User: What is the target, and where is its site?

Expert: It is the RNA-free ribonuclease P of Hyperthermus butylicus. The site is a mostly helical surface rich in charged side chains.

User: Here is the target sequence: MAEARLQRLLRVYVLDTSALTDTRLRSLLGSGSLDEAVRRFAELIASVRIAYGVEVYMPPTVYEEARRFLLSNGVTVQSFEALAAWITIKPPTRHEIRIPASIVRDYVEEVRARLARGLRVAEEHVRRAFEAGGLYAAETASREARREKLGAIIRGLRERYREATRHGMLDSVEDLDAVLLALEVRGVLVSNDEGVRRFAEALGVISIDPPKFISVLQGLLRHSKTGGVAREEAHSTS

And the starting antibody Fv: VH: EVQLLESGGGLVQPGGSLRLSCAASGFTFSDYAMSWVRQAPGKGLEWVSAISGSGGYTYYADSVKGRFTISRDNSKNTLYLQMNSLRAEDTAVYYCARGRYDSLEYYFDYWGQGTLVTVSS VL: NFMLTQPHSVSESPGKTVTISCTRSSGSIASNYVQWYQQRPGSSPTTVIYEDDQRPSGVPDRFSGSIDSSSNSASLTISGLKTEDEADYYCQSYDYSNLVVFGGGTKLTVL

Predicted starting complex, target first:
């Protein structure tokens, strides 16, 4: 039934690391600290799980990455464990998941195109370094000025190379695991990573960004509460 | 002792031309980058142009690019500034300044006494 | 292109200490060395600090220079002020697109 399929899509979610490390998490949950934001996120997930049976999944690789990040950034173990209690940690069953050959072929072609663009970026920066070196070898630039100029060229190369080759592309096994898990459980992938979302959508996996995820869950709870007489306040309005 | 002596300043009409000279002595001229720096009456210092010790590289402030030409004659120990298409805002005292021999930066260790250029109708 | 911004004037009594700031508008103050020049009335500029904090021979040790990356600025500090220190002071730096930039200058008055 089409309605039953839509109900499933609203009830199962898979998080990648970006869903927990998004810098907007504090403002989206109306929190003054990351620790408070994590606690409010845990409450939100718990509430929709209890009220509507919404399931939230995460691969073990994503779980460990998110744990390290959050604990390193001032989140208490207690707050993190409160969140983790409502998330199902499950590895994808990689041996049983099938990916169409055309998707793999398209991915390989994209990688080759991006490597070619990266080579052009590198050649451009070699030319810039050669010109800068010629100027300073012939004239009065200090050793420190030469070092700083070289540093600026290298930083530009690294940034433009990353932009040309990695930005907007699936390039980690942790992110792949999140996509595979979403495919396996027929869940909605929650990610702010453009490349992860594009790859997931090519496989027929629906994806949303973390702000939309939070908005959807808050909307579900608002529907549950609109029958009430009094609001406790817009539940910590933003 | 290092000495830098500017000459060639004077009164000129807008659109006119003028050539400044800076006679250098007391050091091996060709080893040093040289600059022109100007100061409008009652105003601050403004860098104008620089030239490498060999004369192979020249640099210009945007305000003078295309109108001024820096040059040097190492056989005569003389720095030059050819100023064309002069404007009222070019009115200034023009200083000749020496770049430091062992520095790869434009640090001016000796300055001339300056020569006044006045551009007015 | 960048600018170097200095206060228009500062004043202080003989024997006291004064600090003149020089703030860079874009790019890091630490990327390129800062020089400081003194110009007494009717005279050509002379160097009092080069390469951020170095004094040329003959410049008293009461002149010192420093940089501060957090405020993106350089400072000239003159301790034990003397009436002969009354002058205009210019900071100067460079970048690779615009070569040499001077600050607007600071008039130091010793009262």
């Amino acid at each position: 039934m089409a309605e039953a399929r839509l109900q499933r899509l609203l009830r199962v979610y898979v998080l990648d690391t970006s869903a927990l490390t998004d810098t907007r998490l504090r403002s989206l949950l109306g929190s003054g600290s990351l620790d408070e934001a994590v606690r409010r996120f845990a409450e939100l997930i718990a509430s929709v799980r209890i009220a509507y049976g919404v399931e939230v999944y995460m691969p073990p690789t994503v779980y460990e990455e998110a744990r390290r990040f959050l604990l390193s950034n001032g989140v208490t173990v207690q707050s993190f464990e409160a969140l983790a209690a409502w998330i199902t940690i499950k590895p994808p069953t990689r041996h049983e998941i099938r990916i169409p050959a055309s998707i793999v072929r398209d991915y390989v072609e994209e990688v080759r195109a991006r490597l070619a663009r990266g080579l052009r970026v590198a050649e451009e920066h070699v030319r810039r370094a050669f010109e800068a070196g010629g100027l300073y070898a012939a004239e009065t630039a200090s050793r420190e000025a030469r070092r700083e100029k070289l540093g600026a060229i290298i930083r530009g190369l690294r940034e433009r190379y990353r932009e040309a080759t990695r930005h907007g592309m699936l390039d980690s096994v942790e992110d792949l695991d999140a996509v595979l898990l979403a495919l396996e459980v027929r869940g909605v992938l929650v990610s702010n990573d453009e490349g992860v979302r594009r790859f997931a959508e090519a496989l027929g996996v629906i994806s949303i960004d973390p702000p939309k995820f939070i908005s959807v869950l808050q909307g579900l709870l608002r529907h549950s509460k609109t029958g009430g007489v009094a609001r406790e306040e817009a539940h910590s309005t933003s | 002792e290092v000495q830098l002596l500017e000459s060639g300043g004077g009164l000129v009409q807008p659109g006119g031309s003028l050539r400044l000279s800076c006679a250098a002595s007391g050091f091996t001229f060709s080893d040093y980058a040289m600059s022109w720096v100007r100061q409008a009456p009652g105003k601050g210092l403004e860098w104008v142009s620089a030239i490498s010790g060999s004369g192979g590289y020249t640099y210009y402030a945007d305000s003078v690019k295309g109108r001024f030409t820096i040059s040097r004659d190492n056989s005569k120990n003389t720095l030059y500034l050819q100023m064309n298409s002069l404007r009222a805002e070019d009115t200034a005292v023009y200083y000749c300044a020496r770049g430091r021999y062992d520095s790869l930066e434009y640090y001016f260790d000796y300055w001339g006494q300056g020569t006044l250029v006045t551009v007015s109708s | 292109n960048f600018m170097l911004t200095q206060p228009h004037s500062v004043s202080e009594s003989p024997g006291k200490t004064v600090t003149i700031s020089c703030t860079r508008s874009s790019g890091s103050i630490a990327s390129n060395y800062v020089q400081w020049y003194q110009q007494r009335p009717g005279s050509s500029p002379t160097t009092v600090i080069y390469e951020d904090d170095q004094r040329p021979s003959g410049v008293p040790d009461r002149f010192s220079g420093s940089i501060d990356s957090s405020s993106n600025s350089a400072s000239l500090t003159i301790s034990g002020l003397k009436t002969e220190d009354e002058a205009d002071y210019y900071c100067q730096s460079y970048d690779y697109s615009n070569l040499v930039v001077f600050g607007g200058g600071t008039k130091l008055t010793v009262l």

How should I read the comparisons?

Expert: All structures and outcomes here are computed predictions, without experimental confirmation. Each mutant is built on, and compared with, the best design so far, the incumbent. Numbering is sequential along each chain. The starting Fv has no reliable placement on the target.

User: What does VH L104W do?

Expert: The modelled interface stays just as poor. A larger, aromatic side chain in CDR-H3 leaves the placement uncertain, so the start remains the incumbent.

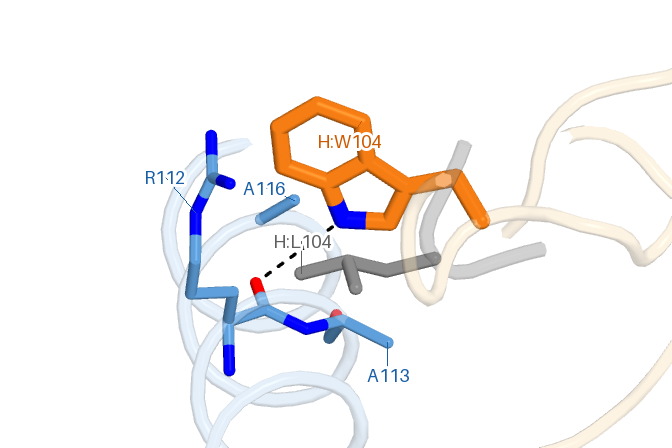
VH L104W near target Arg112, Ala113 and Ala116, with the old binder overlaid on the new pose, the old side chain gray, the new orange and target residues blue. Only one of the repeated predictions is pictured each time, with dashes for its possible hydrogen bonds; the discussion ignores those that don't recur across predictions.

User: And VL A30D + Y96W + N98D?

Expert: The modelled interface is no better. Acids in CDR-L1 and CDR-L3, with a bigger ring in the latter, yield no trustworthy contacts. Nothing is kept.

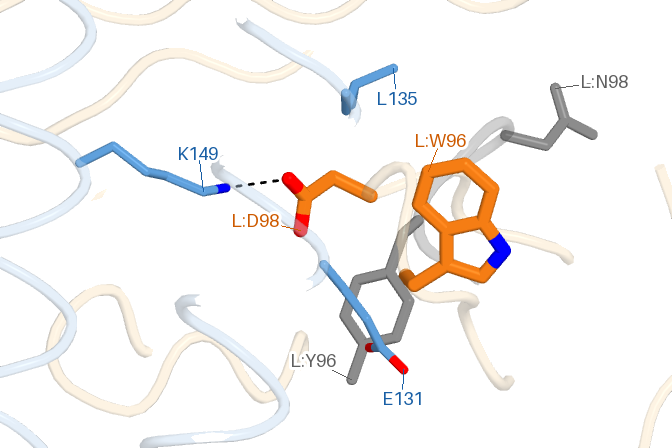
VL Y96W + N98D with target Glu131, Leu135 and Lys149, the old binder overlaid on the new pose.

User: What about VH S103V + VL Y96W?

Expert: Again the modelled interface is equally poor. Both CDR3 loops gain hydrophobic bulk without settling the Fv in place, and the incumbent stays.

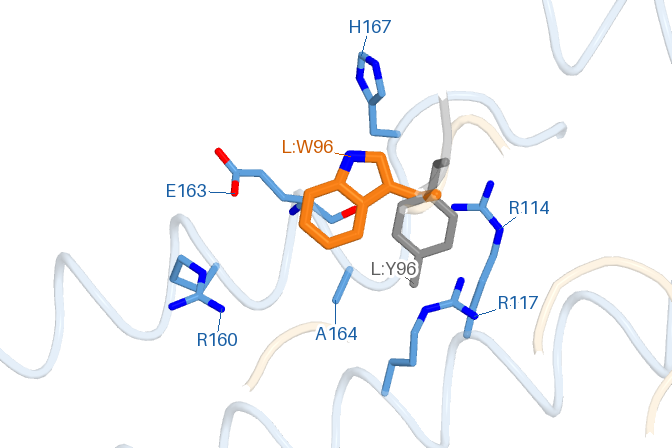
VL Y96W near target Arg114, Arg117, Glu163 and Ala164, the old binder overlaid on the new pose.

User: How does VH Y57F + VL N98D fare?

Expert: It leaves the modelled interface as poor as before. Removing a CDR-H2 hydroxyl and adding a CDR-L3 acid gives no dependable pose, so both changes are dropped.

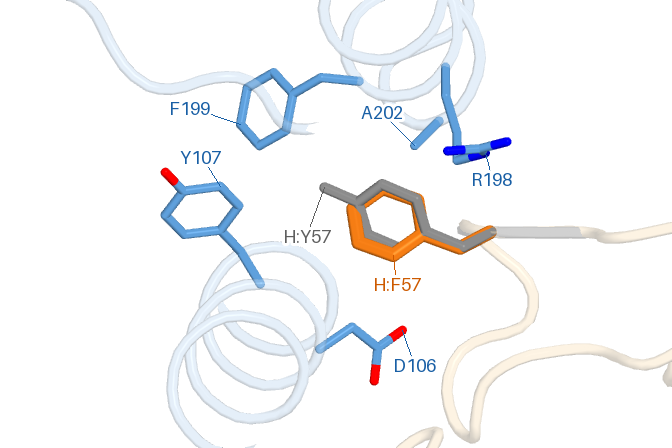
VH Y57F among target Asp106, Tyr107, Arg198 and Phe199, the old binder overlaid on the new pose.

User: What happens with VH S52K + VL S31D + VL D53N + VL N98D?

Expert: The modelled interface improves, and this mutant becomes the incumbent. CDR-H2 gains a positive charge, CDR-L1 and CDR-L3 gain acids, and CDR-L2 loses one. The pose is still uncertain, so contacts cannot explain the gain, and no single change can take the credit.

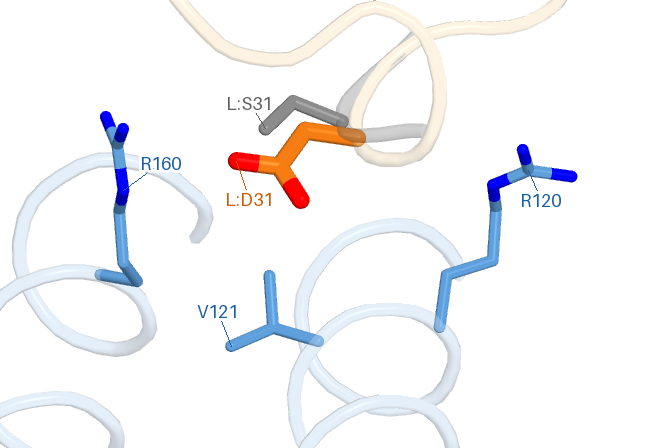
VL S31D near target Arg120, Val121 and Arg160, the old binder overlaid on the new pose.

User: And VH T58K + VL S28D?

Expert: This pair improves the modelled interface and carries forward. A credible pose now emerges, with VL Asp28 in CDR-L1 forming salt bridges to target Arg128 and Arg160, while VH Lys58 in CDR-H2 only grazes target Arg198. An acid facing arginines is a plausible reason, though neither change is tested alone.

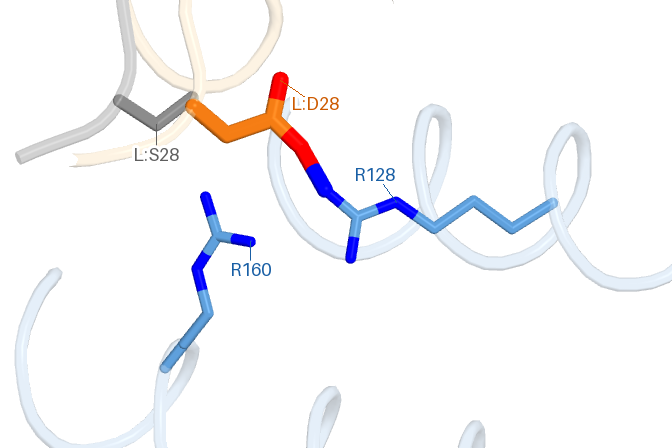
VL S28D with target Arg128 and Arg160.

User: What does VH Y57W do?

Expert: The modelled interface deteriorates. VH Tyr57 in CDR-H2 nestles against target Asp106, Arg198, Phe199 and Ala202, whereas with tryptophan the pose becomes unreliable. The larger ring probably fits this spot poorly, and tyrosine stays.

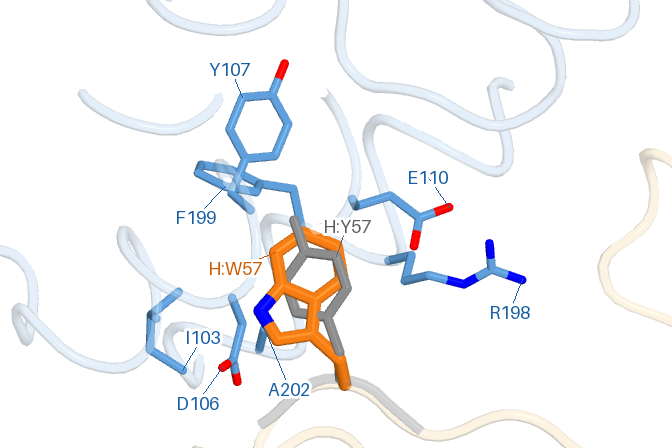
VH Y57W among target Asp106, Tyr107, Arg198, Phe199 and Ala202.

User: How about VH S103V + E105D?

Expert: The modelled interface is about level, so the incumbent stands. In CDR-H3, VH residue 103 brushes target Glu109 as either serine or valine, and the shorter VH Asp105 loses glutamate's contact with target Ala113.

Elsewhere, VH Lys52 gains salt bridges to target Asp106 and Glu109 but approaches the like-charged target Arg105. VH Asp31 loses its bridge to that arginine, and VH Ser54 and VL Tyr33 lose packing. These gains and losses may cancel.

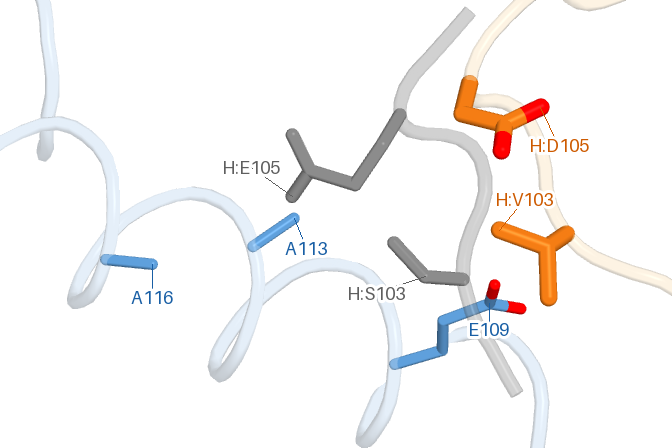
VH S103V + E105D near target Glu109, Ala113 and Ala116.

User: And VH G53E + Y106F?

Expert: The modelled interface improves greatly, and both changes join the incumbent. Their own contacts do not explain it. In CDR-H2, VH Gly53 only skims target Asp106, and glutamate puts a normally unfavorable negative charge beside target Asp106 and Glu109. VH residue 106 in CDR-H3 has no consistent target contact with either ring.

Meanwhile, VH Lys52 gains a salt bridge to target Glu109 and VH Leu104 settles against target Arg112, although VH Asp31 loses its bridge to target Arg105. The benefit may be indirect, through the positioning of the loops.

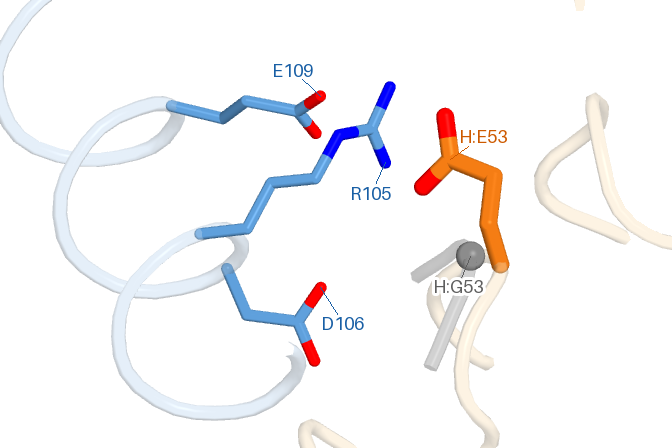
VH G53E beside target Arg105, Asp106 and Glu109.

User: What comes of VH E53G + VH S103V + VL G27K?

Expert: The modelled interface deteriorates, and the mutant is set aside. Restoring VH Gly53 removes the close like charges, VL Lys27 in CDR-L1 trades a glancing contact with target Arg160 for a salt bridge to target Glu163, and VH Val103 makes no lasting contact.

However, VH Lys52 switches its bridge from target Glu109 to Glu110, VH Leu104 leaves target Arg112, and the backbone hydrogen bond between VH Tyr57 and target Asp106 disappears. That arrangement may matter more than the new charge pairs.

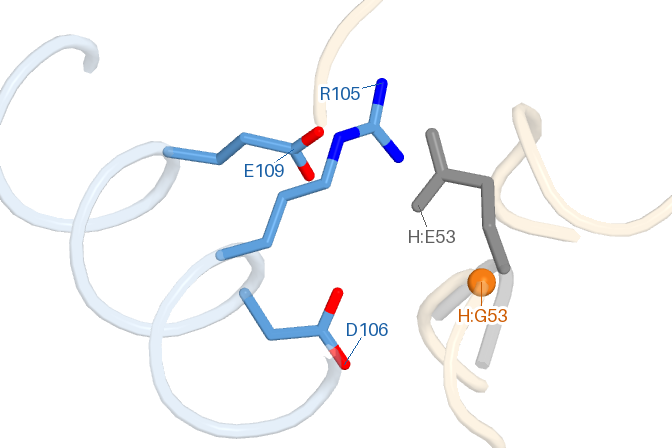
VH E53G beside target Arg105, Asp106 and Glu109.

User: What about VH L104R + F106Y?

Expert: With these the modelled interface deteriorates, so neither is kept. VH Leu104 rests against target Arg112 and Ala113, while arginine finds no stable partner, perhaps because it is repelled by target Arg112. The restored VH Tyr106 just reaches target Arg117, and VH Tyr57 loses its hydrogen bond to target Asp106 and its packing with target Tyr107. Either change could be responsible.

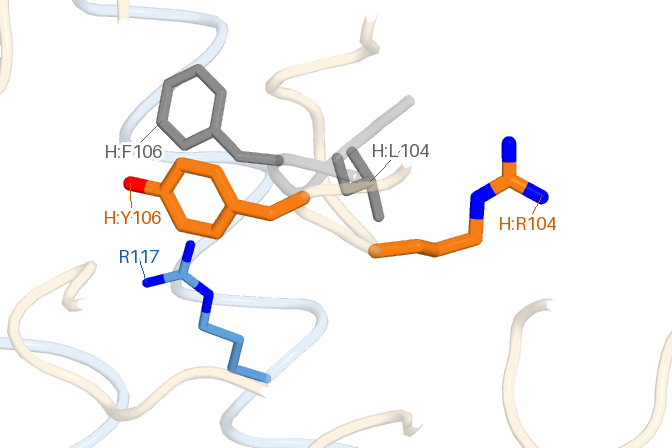
VH L104R + F106Y with target Arg117, the old binder overlaid on the new pose.

User: How does VH E53G + Y101E + S103V fare?

Expert: The modelled interface deteriorates, leaving the incumbent in place. VH residue 53 loses contact with the target's acids, and VH residues 101 and 103 in CDR-H3 make no steady contact before or after. Despite new contacts elsewhere, VH Leu104 again parts from target Arg112. Both mutants that restore glycine suggest VH Glu53 is useful, but each carries other changes, including VH S103V.

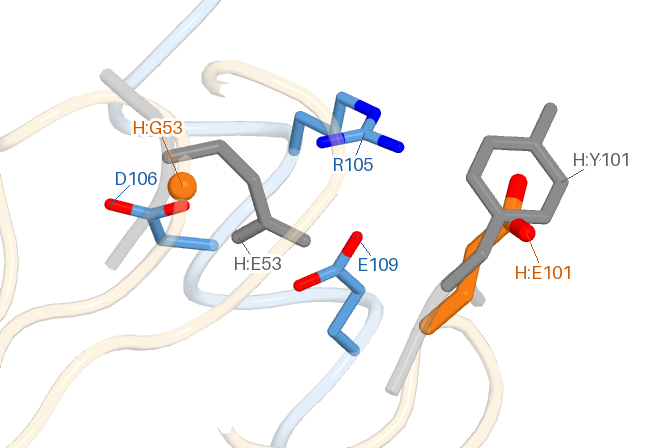
VH E53G + Y101E with target Arg105, Asp106 and Glu109.

User: And VL Y96Q?

Expert: The modelled interface is essentially unchanged, and the incumbent keeps tyrosine. At this CDR-L3 position, glutamine preserves the backbone hydrogen bond to target Arg114 and the packing against target Glu163 and Ala164, with some contacts exchanged elsewhere. An aromatic ring therefore seems unnecessary here.

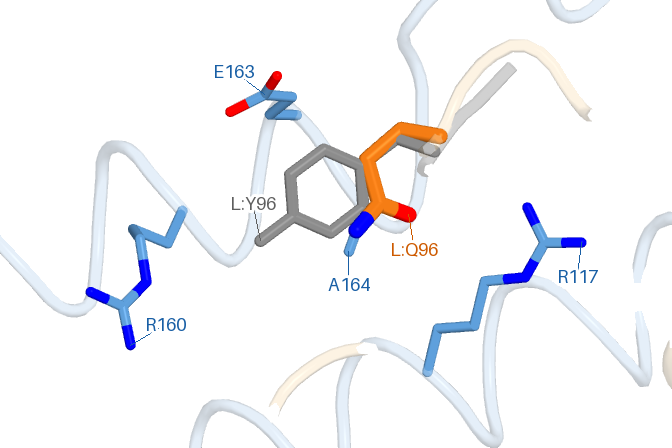
VL Y96Q near target Arg117, Arg160, Glu163 and Ala164.

User: What does VH E105D + VL Y96W do?

Expert: It makes the modelled interface deteriorate and is dropped. VH Asp105 retains glutamate's salt bridge to target Arg117. VL Trp96 still lies against target Glu163 and Ala164 and adds target Arg117, but loses the backbone hydrogen bond to target Arg114. VH Leu104 gains contacts, while VH Lys52 loses its bridge to target Glu109. Tryptophan's bulk may shift the Fv, though the shorter acid could also contribute.

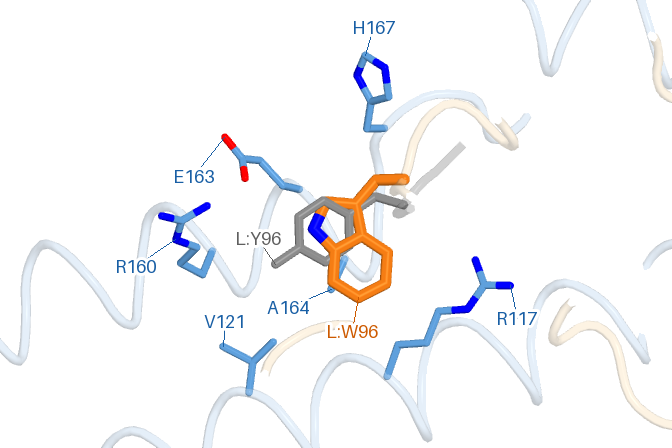
VL Y96W near target Arg117, Glu163, Ala164 and His167.

User: Which design is best overall?

Expert: It is the incumbent carrying VH S52K + G53E + T58K + Y106F and VL S28D + S31D + D53N + N98D. Its modelled interface is far better than the start's and is predicted with moderate confidence.

Its sequence is: VH: EVQLLESGGGLVQPGGSLRLSCAASGFTFSDYAMSWVRQAPGKGLEWVSAIKESGGYKYYADSVKGRFTISRDNSKNTLYLQMNSLRAEDTAVYYCARGRYDSLEFYFDYWGQGTLVTVSS VL: NFMLTQPHSVSESPGKTVTISCTRSSGDIADNYVQWYQQRPGSSPTTVIYEDNQRPSGVPDRFSGSIDSSSNSASLTISGLKTEDEADYYCQSYDYSDLVVFGGGTKLTVL

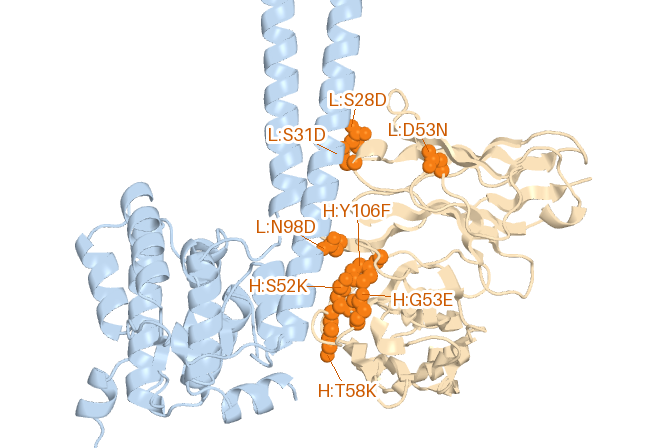
The whole final complex, with the target pale blue, the binder pale orange and side chains that differ from the start as orange spheres.

User: What does this target want from a binder?

Expert: The predictions favor acids facing its arginines. VL Asp28 pairs with target Arg128, VL Asp31 with target Arg160, VL Asp52 with target Arg120, and both VL Asp98 and VH Glu105 with target Arg117. Opposite the target's Asp106 and Glu109, they favor VH Lys52, accompanied by VH Glu53. The gain from that glutamate and VH Phe106 belongs to the pair and may be indirect.

For packing, they favor tyrosine at VH 57 against target Tyr107, Arg198, Phe199 and Ala202, leucine at VH 104 against target Arg112 and Ala113, and tyrosine or glutamine at VL 96 against target Glu163 and Ala164. They disfavor tryptophan at VH 57. On the weaker evidence of combined changes, they also disfavor tryptophan at VL 96, arginine at VH 104 and a return to glycine at VH 53.